# Mutations in a nanobody against UPF0147 protein ENO35_04000

The starting design was a 122-residue nanobody, set against a helical surface of the archaeal UPF0147 protein ENO35_04000. All structures and binding changes here were computed predictions, not experimental observations.

Target: MSKAEEELRAVIEVFDDLIGDQSIPRNLRKVITETKEKLMSKKDSLDLRIASAIFALEDLVNDPSLPIHARSSIFTIIGKLESISSSLS

Starting nanobody: QVQLQESGGGLVQAGGSLRLSCAASGNTSSIKAMGWYRQAPGKEREFVAGISSSGGAIYADSVKGRFTISRDNAKNTVYLQMNSLKPEDTAVYYCAVSRFFYALLRGEFDYWGQGTQVTVSS

In silico complex, binder last:
């Protein structure tokens, strides 16, 4: 079953690219960091953690201070999270 | 500069297995992701699998369950174990590396190998 877990681990690491991207305002990088931490937390089931992360990321992409390249990256992350969530069924 | 050397390609019958290897040398300290792409004649190059230094891995749907990517960080080497091979897997397989984890999702890698031919006969 580790394929979905391997994929989620890869997606979580992609958050580090964004957190290290200084073109993204600090307050938005903090949101990205908090989202990563929630996704890694074991307090909730995986499907709930993925759903919560997607919700936060969709809210983030609406912030006008988010650079265009970061918005594109976040949409790609959302798509992959949706794919992983779908595979859990 | 990063240099990539693939090996392990060849001819195999359908249902068979091959293991590809790719060793990275040169300035390897910035490598965050390593992966494999393939290109069949007349088709666009497509992502096969990628792996991060921590072992996070992404697979194309067409190879899930049949292919396994792995990495030896001490040797800066990535492997692709290909099982249950099909004629449709026939392609030139390229090793690639990136300084960004994002390459695992978008397939935009920084350095590419020369490729190794995999041919699966029916």
């Amino acid at each position: 079953m580790s394929k979905a877990e391997e994929e989620l681990r890869a997606v979580i690491e992609v958050f580090d690219d964004l957190i290290g991207d200084q073109s993204i305002p600090r307050n938005l990088r903090k949101v990205i960091t908090e989202t990563k931490e929630k996704l890694m937390s074991k307090k909730d089931s995986l499907d709930l953690r993925i759903a919560s992360a997607i919700f936060a990321l969709e809210d983030l992409v609406n912030d006008p201070s988010l650079p265009i390249h970061a918005r594109s990256s976040i949409f790609t992350i959302i798509g992959k999270l949706e794919s992983i969530s779908s595979s859990l069924s | 500069q990063v240099q990539l050397q693939e090996s392990g390609g060849g001819l195999v019958q359908a249902g068979g297995s091959l293991r590809l290897s790719c060793a990275a040398s040169g300035n390897t300290s910035s490598i965050k992701a390593m992966g494999w792409y393939r290109q069949a004649p007349g088709k666009e190059r497509e992502f096969v699998a990628g792996i991060s230094s921590s072992g996070g891995a992404i697979y194309a749907d067409s190879v899930k369950g049949r292919f396994t990517i792995s990495r030896d960080n001490a040797k800066n080497t990535v492997y692709l174990q290909m099982n249950s091979l099909k004629p449709e897997d026939t392609a030139v397989y390229y090793c690639a590396v990136s300084r960004f984890f994002y390459a695992l999702l978008r397939g935009e890698f920084d350095y590419w190998g020369q490729g190794t031919q995999v041919t699966v006969s029916s």

Residues were numbered sequentially along each chain, not by an antibody scheme. In CDR2, Ser52 and Ser54 hydrogen-bonded to target Glu13, and Ala57 paired backbones with target Glu6. Framework Lys64 formed a salt bridge with target Glu7. In CDR3, Phe100, Phe101, Tyr102 and Leu105 covered a patch including target Val14, Asp17, Thr76 and Ile77.

Each variant was built from and compared with the current lead, initially this design.

## S54R and G56I

Ser54 hydrogen-bonded to target Glu13, while Gly56 grazed target Glu6, Arg9, Ala10 and Glu13. The variant ranked far worse. No reliable pose emerged, and two larger side chains may have crowded CDR2 against the helix.

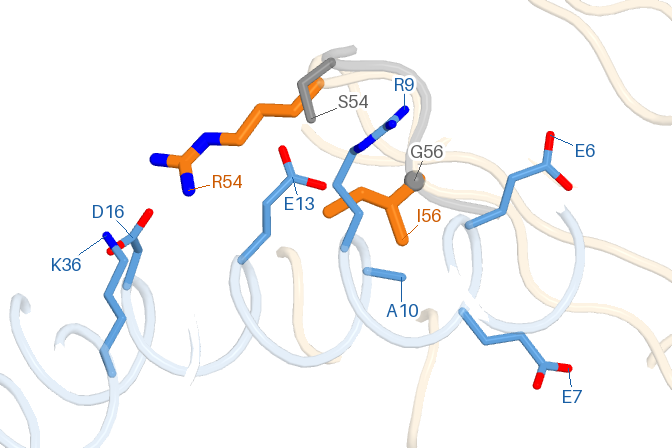
S54R and G56I overlaid on the earlier pose near Arg9 and Glu13, with old side chains gray, new ones orange and target residues blue. Here and below, any dashes link polar atoms that lie close in one sampled model; the text goes by what most predictions agree on, which may be fewer bonds.

## S52H and G56Y

Ser52 supplied another hydrogen bond to target Glu13, and Gly56 lay close to the same helix. Predicted affinity was much lower. The placement was uncertain, perhaps because two rings could not fit where such small residues had been.

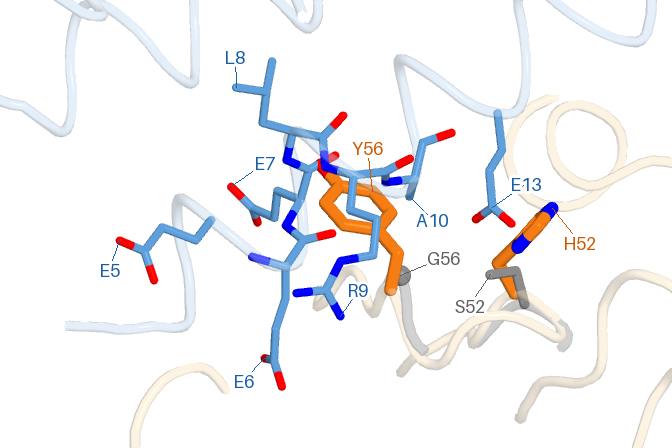
S52H and G56Y overlaid on the earlier pose near target Glu6, Ala10 and Glu13.

## G56D and L105Y

Gly56 skimmed the helix, and Leu105 rested on target Val14, Thr76 and Ile77. The pair was predicted to be strongly deleterious. Without a dependable pose, either an acid near target glutamates or an oversized ring could have been responsible.

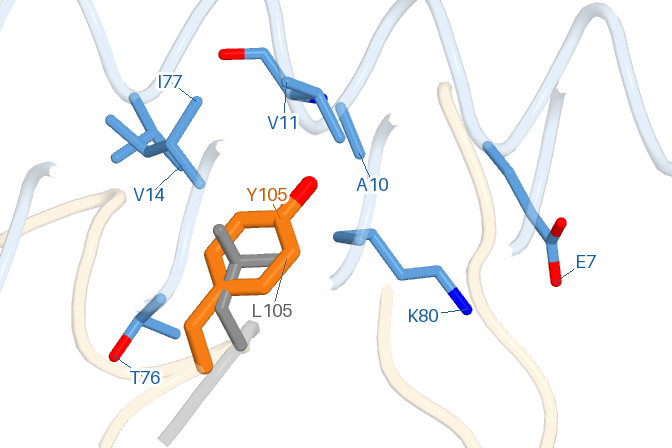
L105Y overlaid on the earlier pose near target Val14, Thr76 and Ile77.

## F101Y and Y102I

Phe101 lay against target Glu13, Val14, Asp16 and Asp17. Tyr102 touched target Val14 and Ser73 and hydrogen-bonded to Thr76. The modelled interaction got stronger, and this variant became the current lead.

Both positions kept their packing and their backbone hydrogen bonds to target Asp17. Ile102 could not hydrogen-bond to target Thr76, but binder Arg106 now did, and Leu105 reached target Val11. The smaller isoleucine may have let CDR3 settle closer, though neither mutation was tested alone.

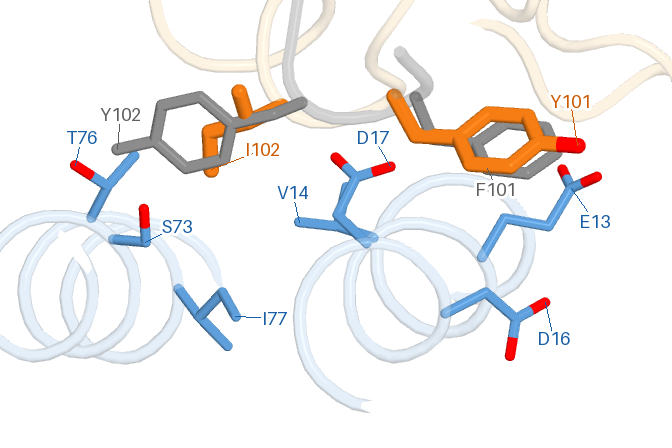
F101Y and Y102I beside target Val14, Asp17 and Thr76.

## S52N and R106N

Ser52 hydrogen-bonded to target Glu13, and Arg106 to target Ser72 and Thr76. This variant ranked far below the current lead. The nanobody adopted a different pose, with Asn52 at target Phe55, Glu58 and Asp59, and Asn106 lacking a stable partner. Losing polar anchors in both loops probably undermined the original fit.

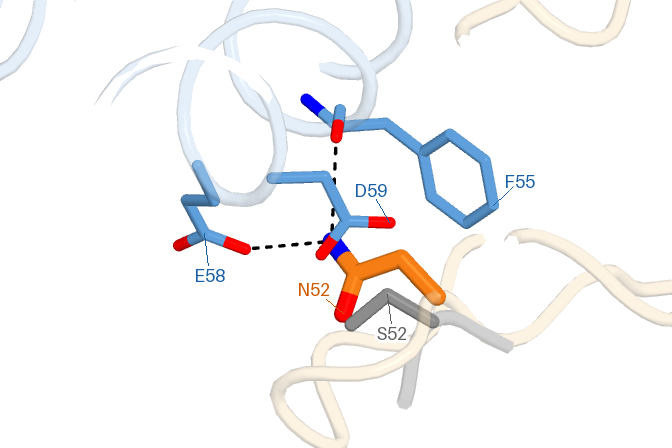
S52N near target Phe55, Glu58 and Asp59, with the old binder overlaid on the new pose.

## L104A and R106Y

Leu104 brushed target Ala10, while Arg106 bonded to target Ser72 and Thr76. The change was predicted to weaken binding greatly. No convincing complex formed. Tyrosine may have been unable to replace arginine's flexible reach, or Leu104 may have supported the loop.

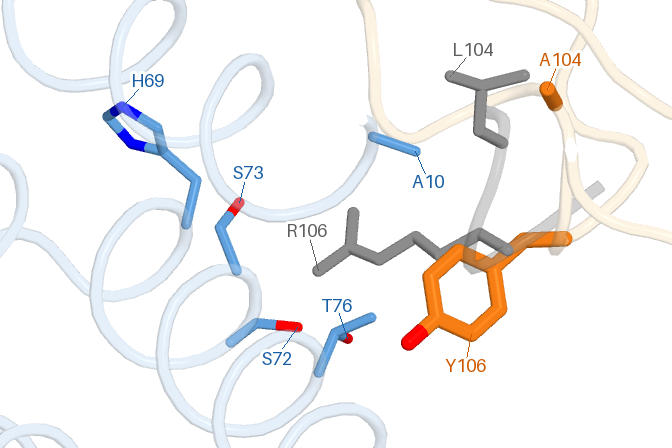
L104A and R106Y overlaid on the earlier pose near target Ala10, Ser72 and Thr76.

## S54M and G56R

Ser54 hydrogen-bonded to target Arg9 and Glu13, with Gly56 close by. Predicted affinity fell sharply. The pose was unresolved, but methionine lacked serine's hydroxyl, and arginine probably needed more room than glycine left.

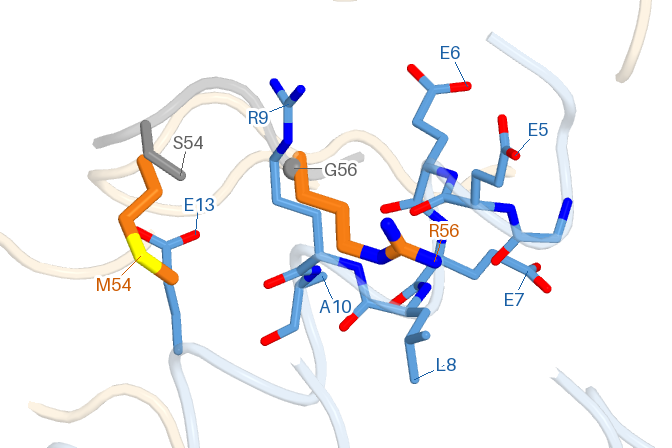
S54M and G56R overlaid on the earlier pose near target Arg9 and Glu13.

## G56F and A57R

Gly56 only skimmed the target, and Ala57 sat against target Glu6. The modelled interaction became much weaker. Phe56 packed on target Glu6, Arg9 and Ala10, but Arg57 found no lasting partner. Binder Ser54, Ile58 and Leu105 lost contacts, suggesting that the added bulk displaced the loops.

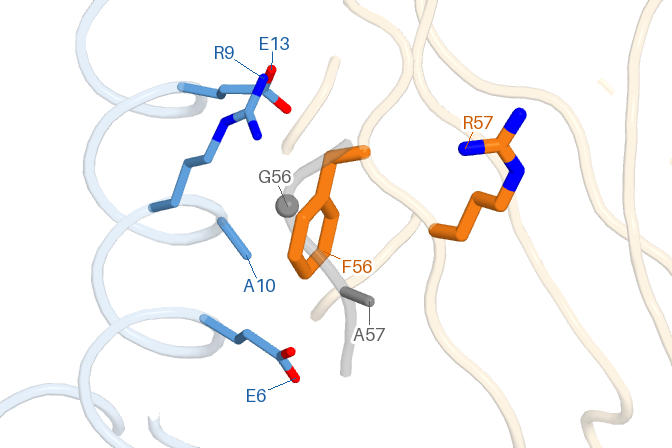
G56F and A57R beside target Glu6, Arg9 and Ala10.

## F100R and I102Y

Phe100 rested on target Asp17, and Ile102 on target Val14, Ser73 and Thr76. The result ranked far worse. It had no trustworthy pose. Tyr102 had been accommodated in the starting design, so Arg100 was the likelier cause, although Tyr102 now had a different neighbour at 101.

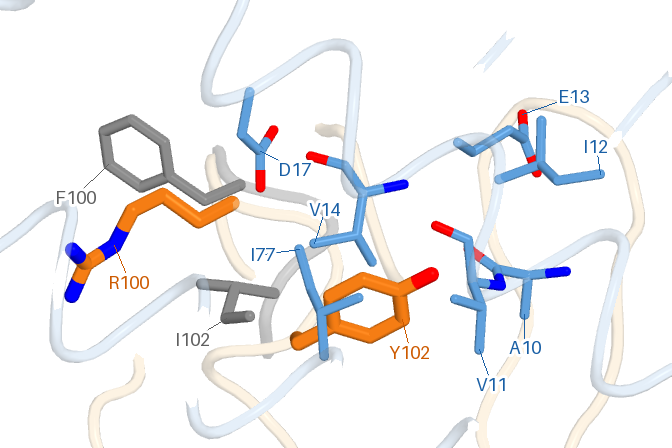
F100R and I102Y overlaid on the earlier pose near target Val14 and Asp17.

## I102S and L105K

Ile102 and Leu105 shared target Val14 and Thr76, and Leu105 also reached target Val11, Ile77 and Lys80. These mutations were predicted to be deleterious. In an altered pose, Ser102 hydrogen-bonded to target Glu82 and Lys105 formed a salt bridge with target Asp59. The polar replacements probably suited the original hydrophobic patch poorly.

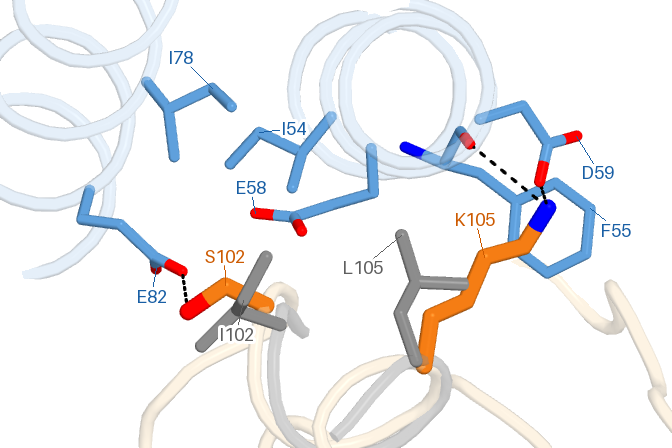
I102S and L105K near target Asp59 and Glu82, with the old binder overlaid on the new pose.

## G55M and Y101G

Gly55 lightly touched target Glu6 and Arg9, whereas Tyr101 spanned target Glu13, Val14, Asp16 and Asp17. Predicted affinity dropped a long way. The nanobody could not be placed reliably, plausibly because a broad packing surface was gone and CDR3 was more flexible.

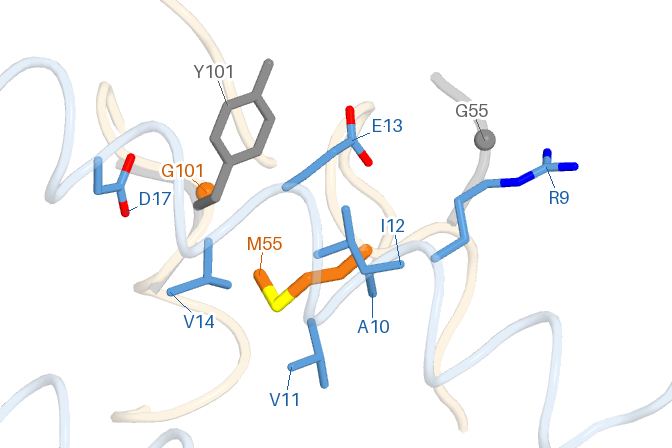
G55M and Y101G overlaid on the earlier pose near target Arg9, Glu13 and Asp17.

## G56Q and L105T

Gly56 bordered the helix, and Leu105 lay in the patch around target Val14 and Ile77. The variant ranked much worse. Gln56 touched target Arg9 and Glu13, but binder Ser54 lost its bond to target Arg9. Thr105 kept only target Lys80 and seemed too short to fill the patch.

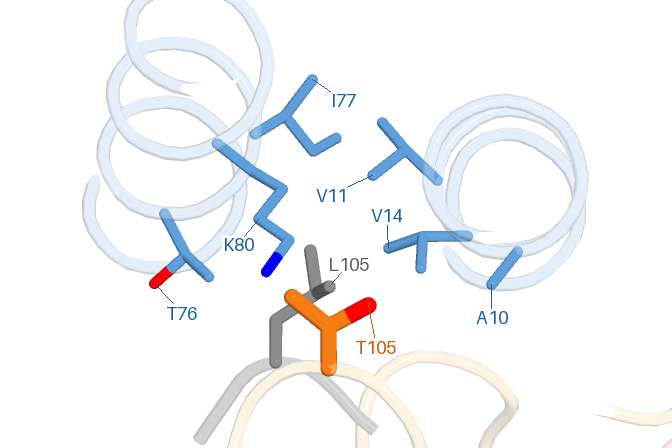
L105T among target Val11, Val14, Ile77 and Lys80.

## G56W and Y59H

Gly56 grazed the helix, and Tyr59 made marginal contact with target Lys3 and Glu6. Together the mutations were predicted to weaken binding severely. Trp56 rested on target Ala10, His59 had no consistent contact, and binder Ser54, Ile58 and Leu105 each lost an interaction. The large indole may have wedged the surfaces apart.

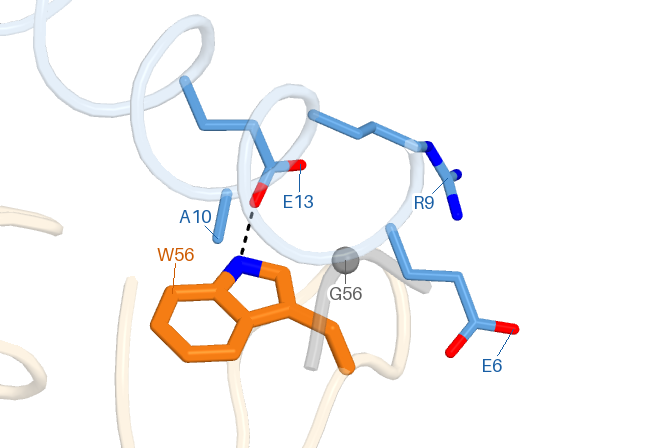
G56W beside target Glu6, Arg9, Ala10 and Glu13.

## S54Q and G55Y

Ser54 bonded to target Arg9 and Glu13, and Gly55 skirted target Glu6 and Arg9. The modelled interaction was far weaker. No clear pose was found, possibly because the CDR2 turn depended on small, flexible residues.

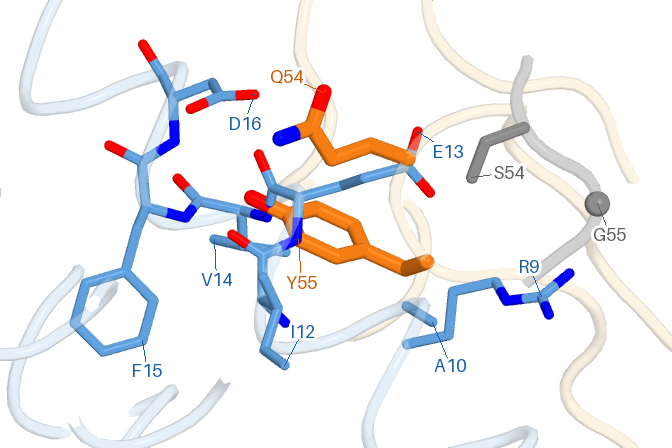
S54Q and G55Y overlaid on the earlier pose near target Arg9 and Glu13.

## I58M and Y59H

Ile58 packed against target Glu7 and Ala10, while Tyr59 brushed target Lys3 and Glu6. Predicted affinity was higher, and both mutations joined the current lead.

Met58 kept target Glu7 and reached Lys80, and binder Leu104 now packed on target Ala10. His59 remained peripheral. Methionine's longer, unbranched chain may have bridged the helices better, but its contribution was not isolated.

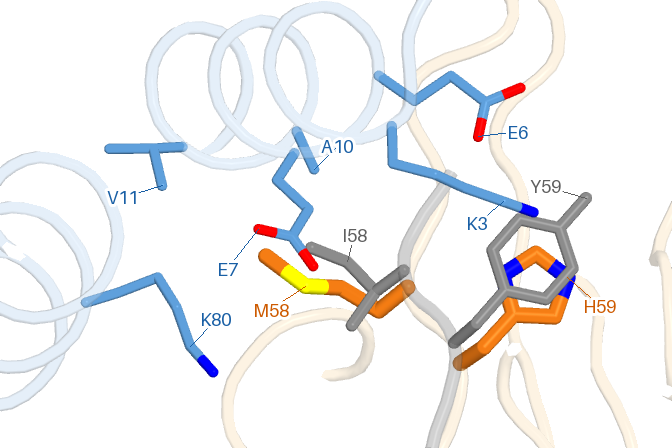
I58M and Y59H beside target Lys3, Glu7, Ala10 and Lys80.

## S54R and L105I

Ser54 held target Arg9 and Glu13, and Leu105 touched target Ala10, Val11, Val14, Thr76, Ile77 and Lys80. This variant ranked worse. Arg54 formed a salt bridge with target Asp16 but approached the like-charged Lys36, and Ile105 lost target Ala10 and Val11. The Ala57 backbone bond and Lys64 salt bridge also disappeared, probably outweighing the gain.

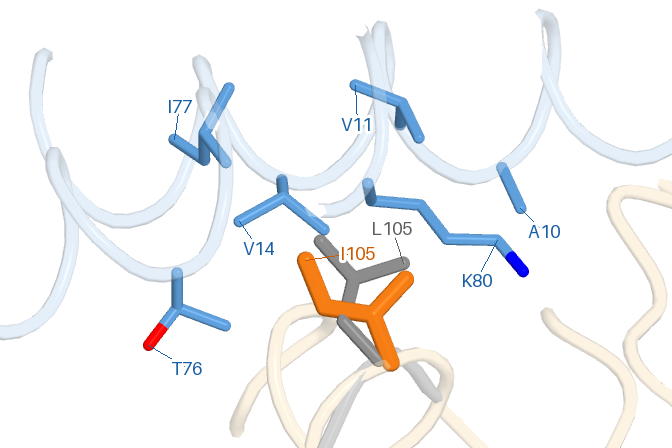
L105I among target Ala10, Val11, Val14 and Ile77.

## I102Y and L105E

Ile102 and Leu105 both covered target Val14 and Thr76. The combination was predicted to be highly deleterious. No pose was credible, and burying glutamate against hydrophobic residues was the likeliest problem.

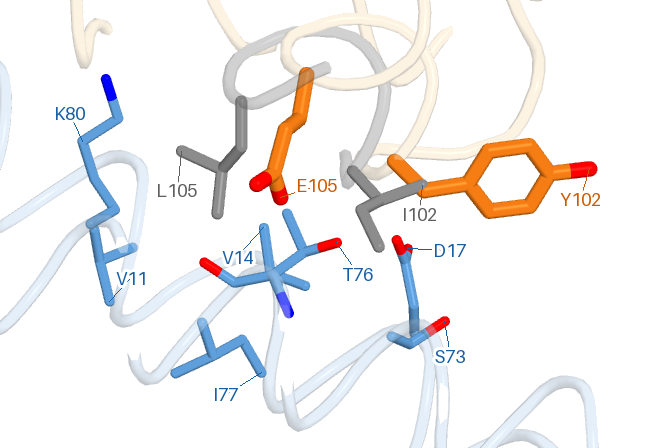
I102Y and L105E overlaid on the earlier pose near target Val14, Thr76 and Ile77.

## G56D and Y101R

Gly56 lay near target Glu13, and Tyr101 stretched from there to target Asp17. Predicted affinity was far lower. Arg101 formed a salt bridge with target Asp17 but lost Val14 and Asp16. Asp56 sat beside the like-charged target Glu13, and binder Ala57 released target Glu6. New hydrogen bonds from His59 and Lys64 apparently could not offset the repulsion and lost packing.

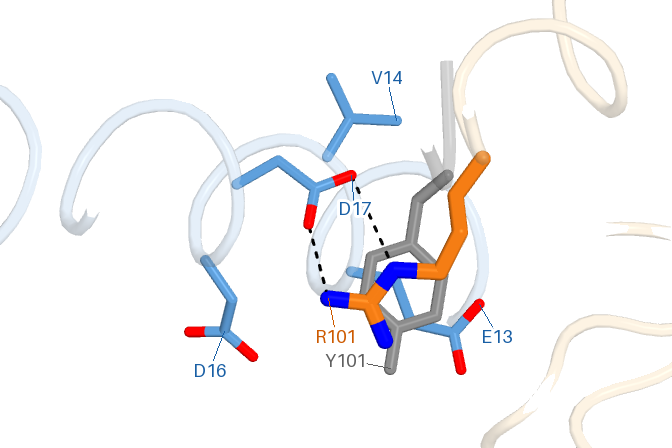
Y101R beside target Glu13, Val14, Asp16 and Asp17.

## Final design

The best design carried I58M, Y59H, F101Y and Y102I. It ranked far better than the start and had a confidently modelled interface.

Final nanobody: QVQLQESGGGLVQAGGSLRLSCAASGNTSSIKAMGWYRQAPGKEREFVAGISSSGGAMHADSVKGRFTISRDNAKNTVYLQMNSLKPEDTAVYYCAVSRFYIALLRGEFDYWGQGTQVTVSS

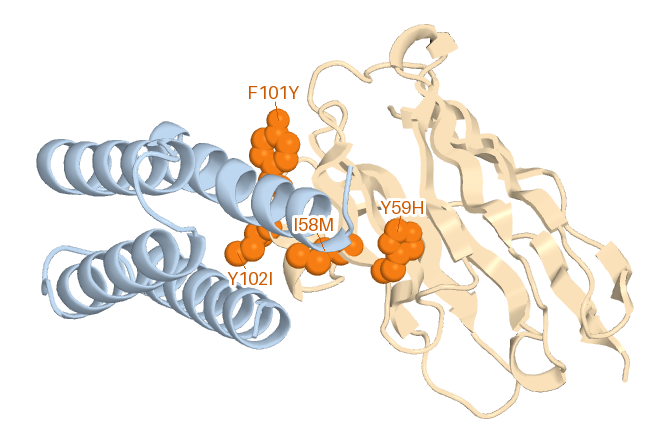
The final complex, with the target pale blue, the binder pale orange and side chains that differ from the start as orange spheres.

## What the target wanted

In CDR3, the predictions favored aromatics at 100 and 101 over target Asp17, isoleucine at 102, and leucine at 105 in the patch formed by target Val11, Val14 and Ile77. Leu104 covered target Ala10, and Arg106 bonded to target Ser72 and Thr76.

In CDR2, they favored serines at 52 and 54 for target Glu13, glycines at 55 and 56, alanine at 57 against target Glu6, and methionine at 58 between target Glu7 and Lys80. Framework Lys64 paired with target Glu7.

The changes to avoid were added bulk at binder positions 52 and 54 to 57, polar or charged residues at 105, and trading packing for a salt bridge. Every variant that replaced Gly56 ranked far worse. Because all mutations came in pairs, these single-position preferences remained inferences.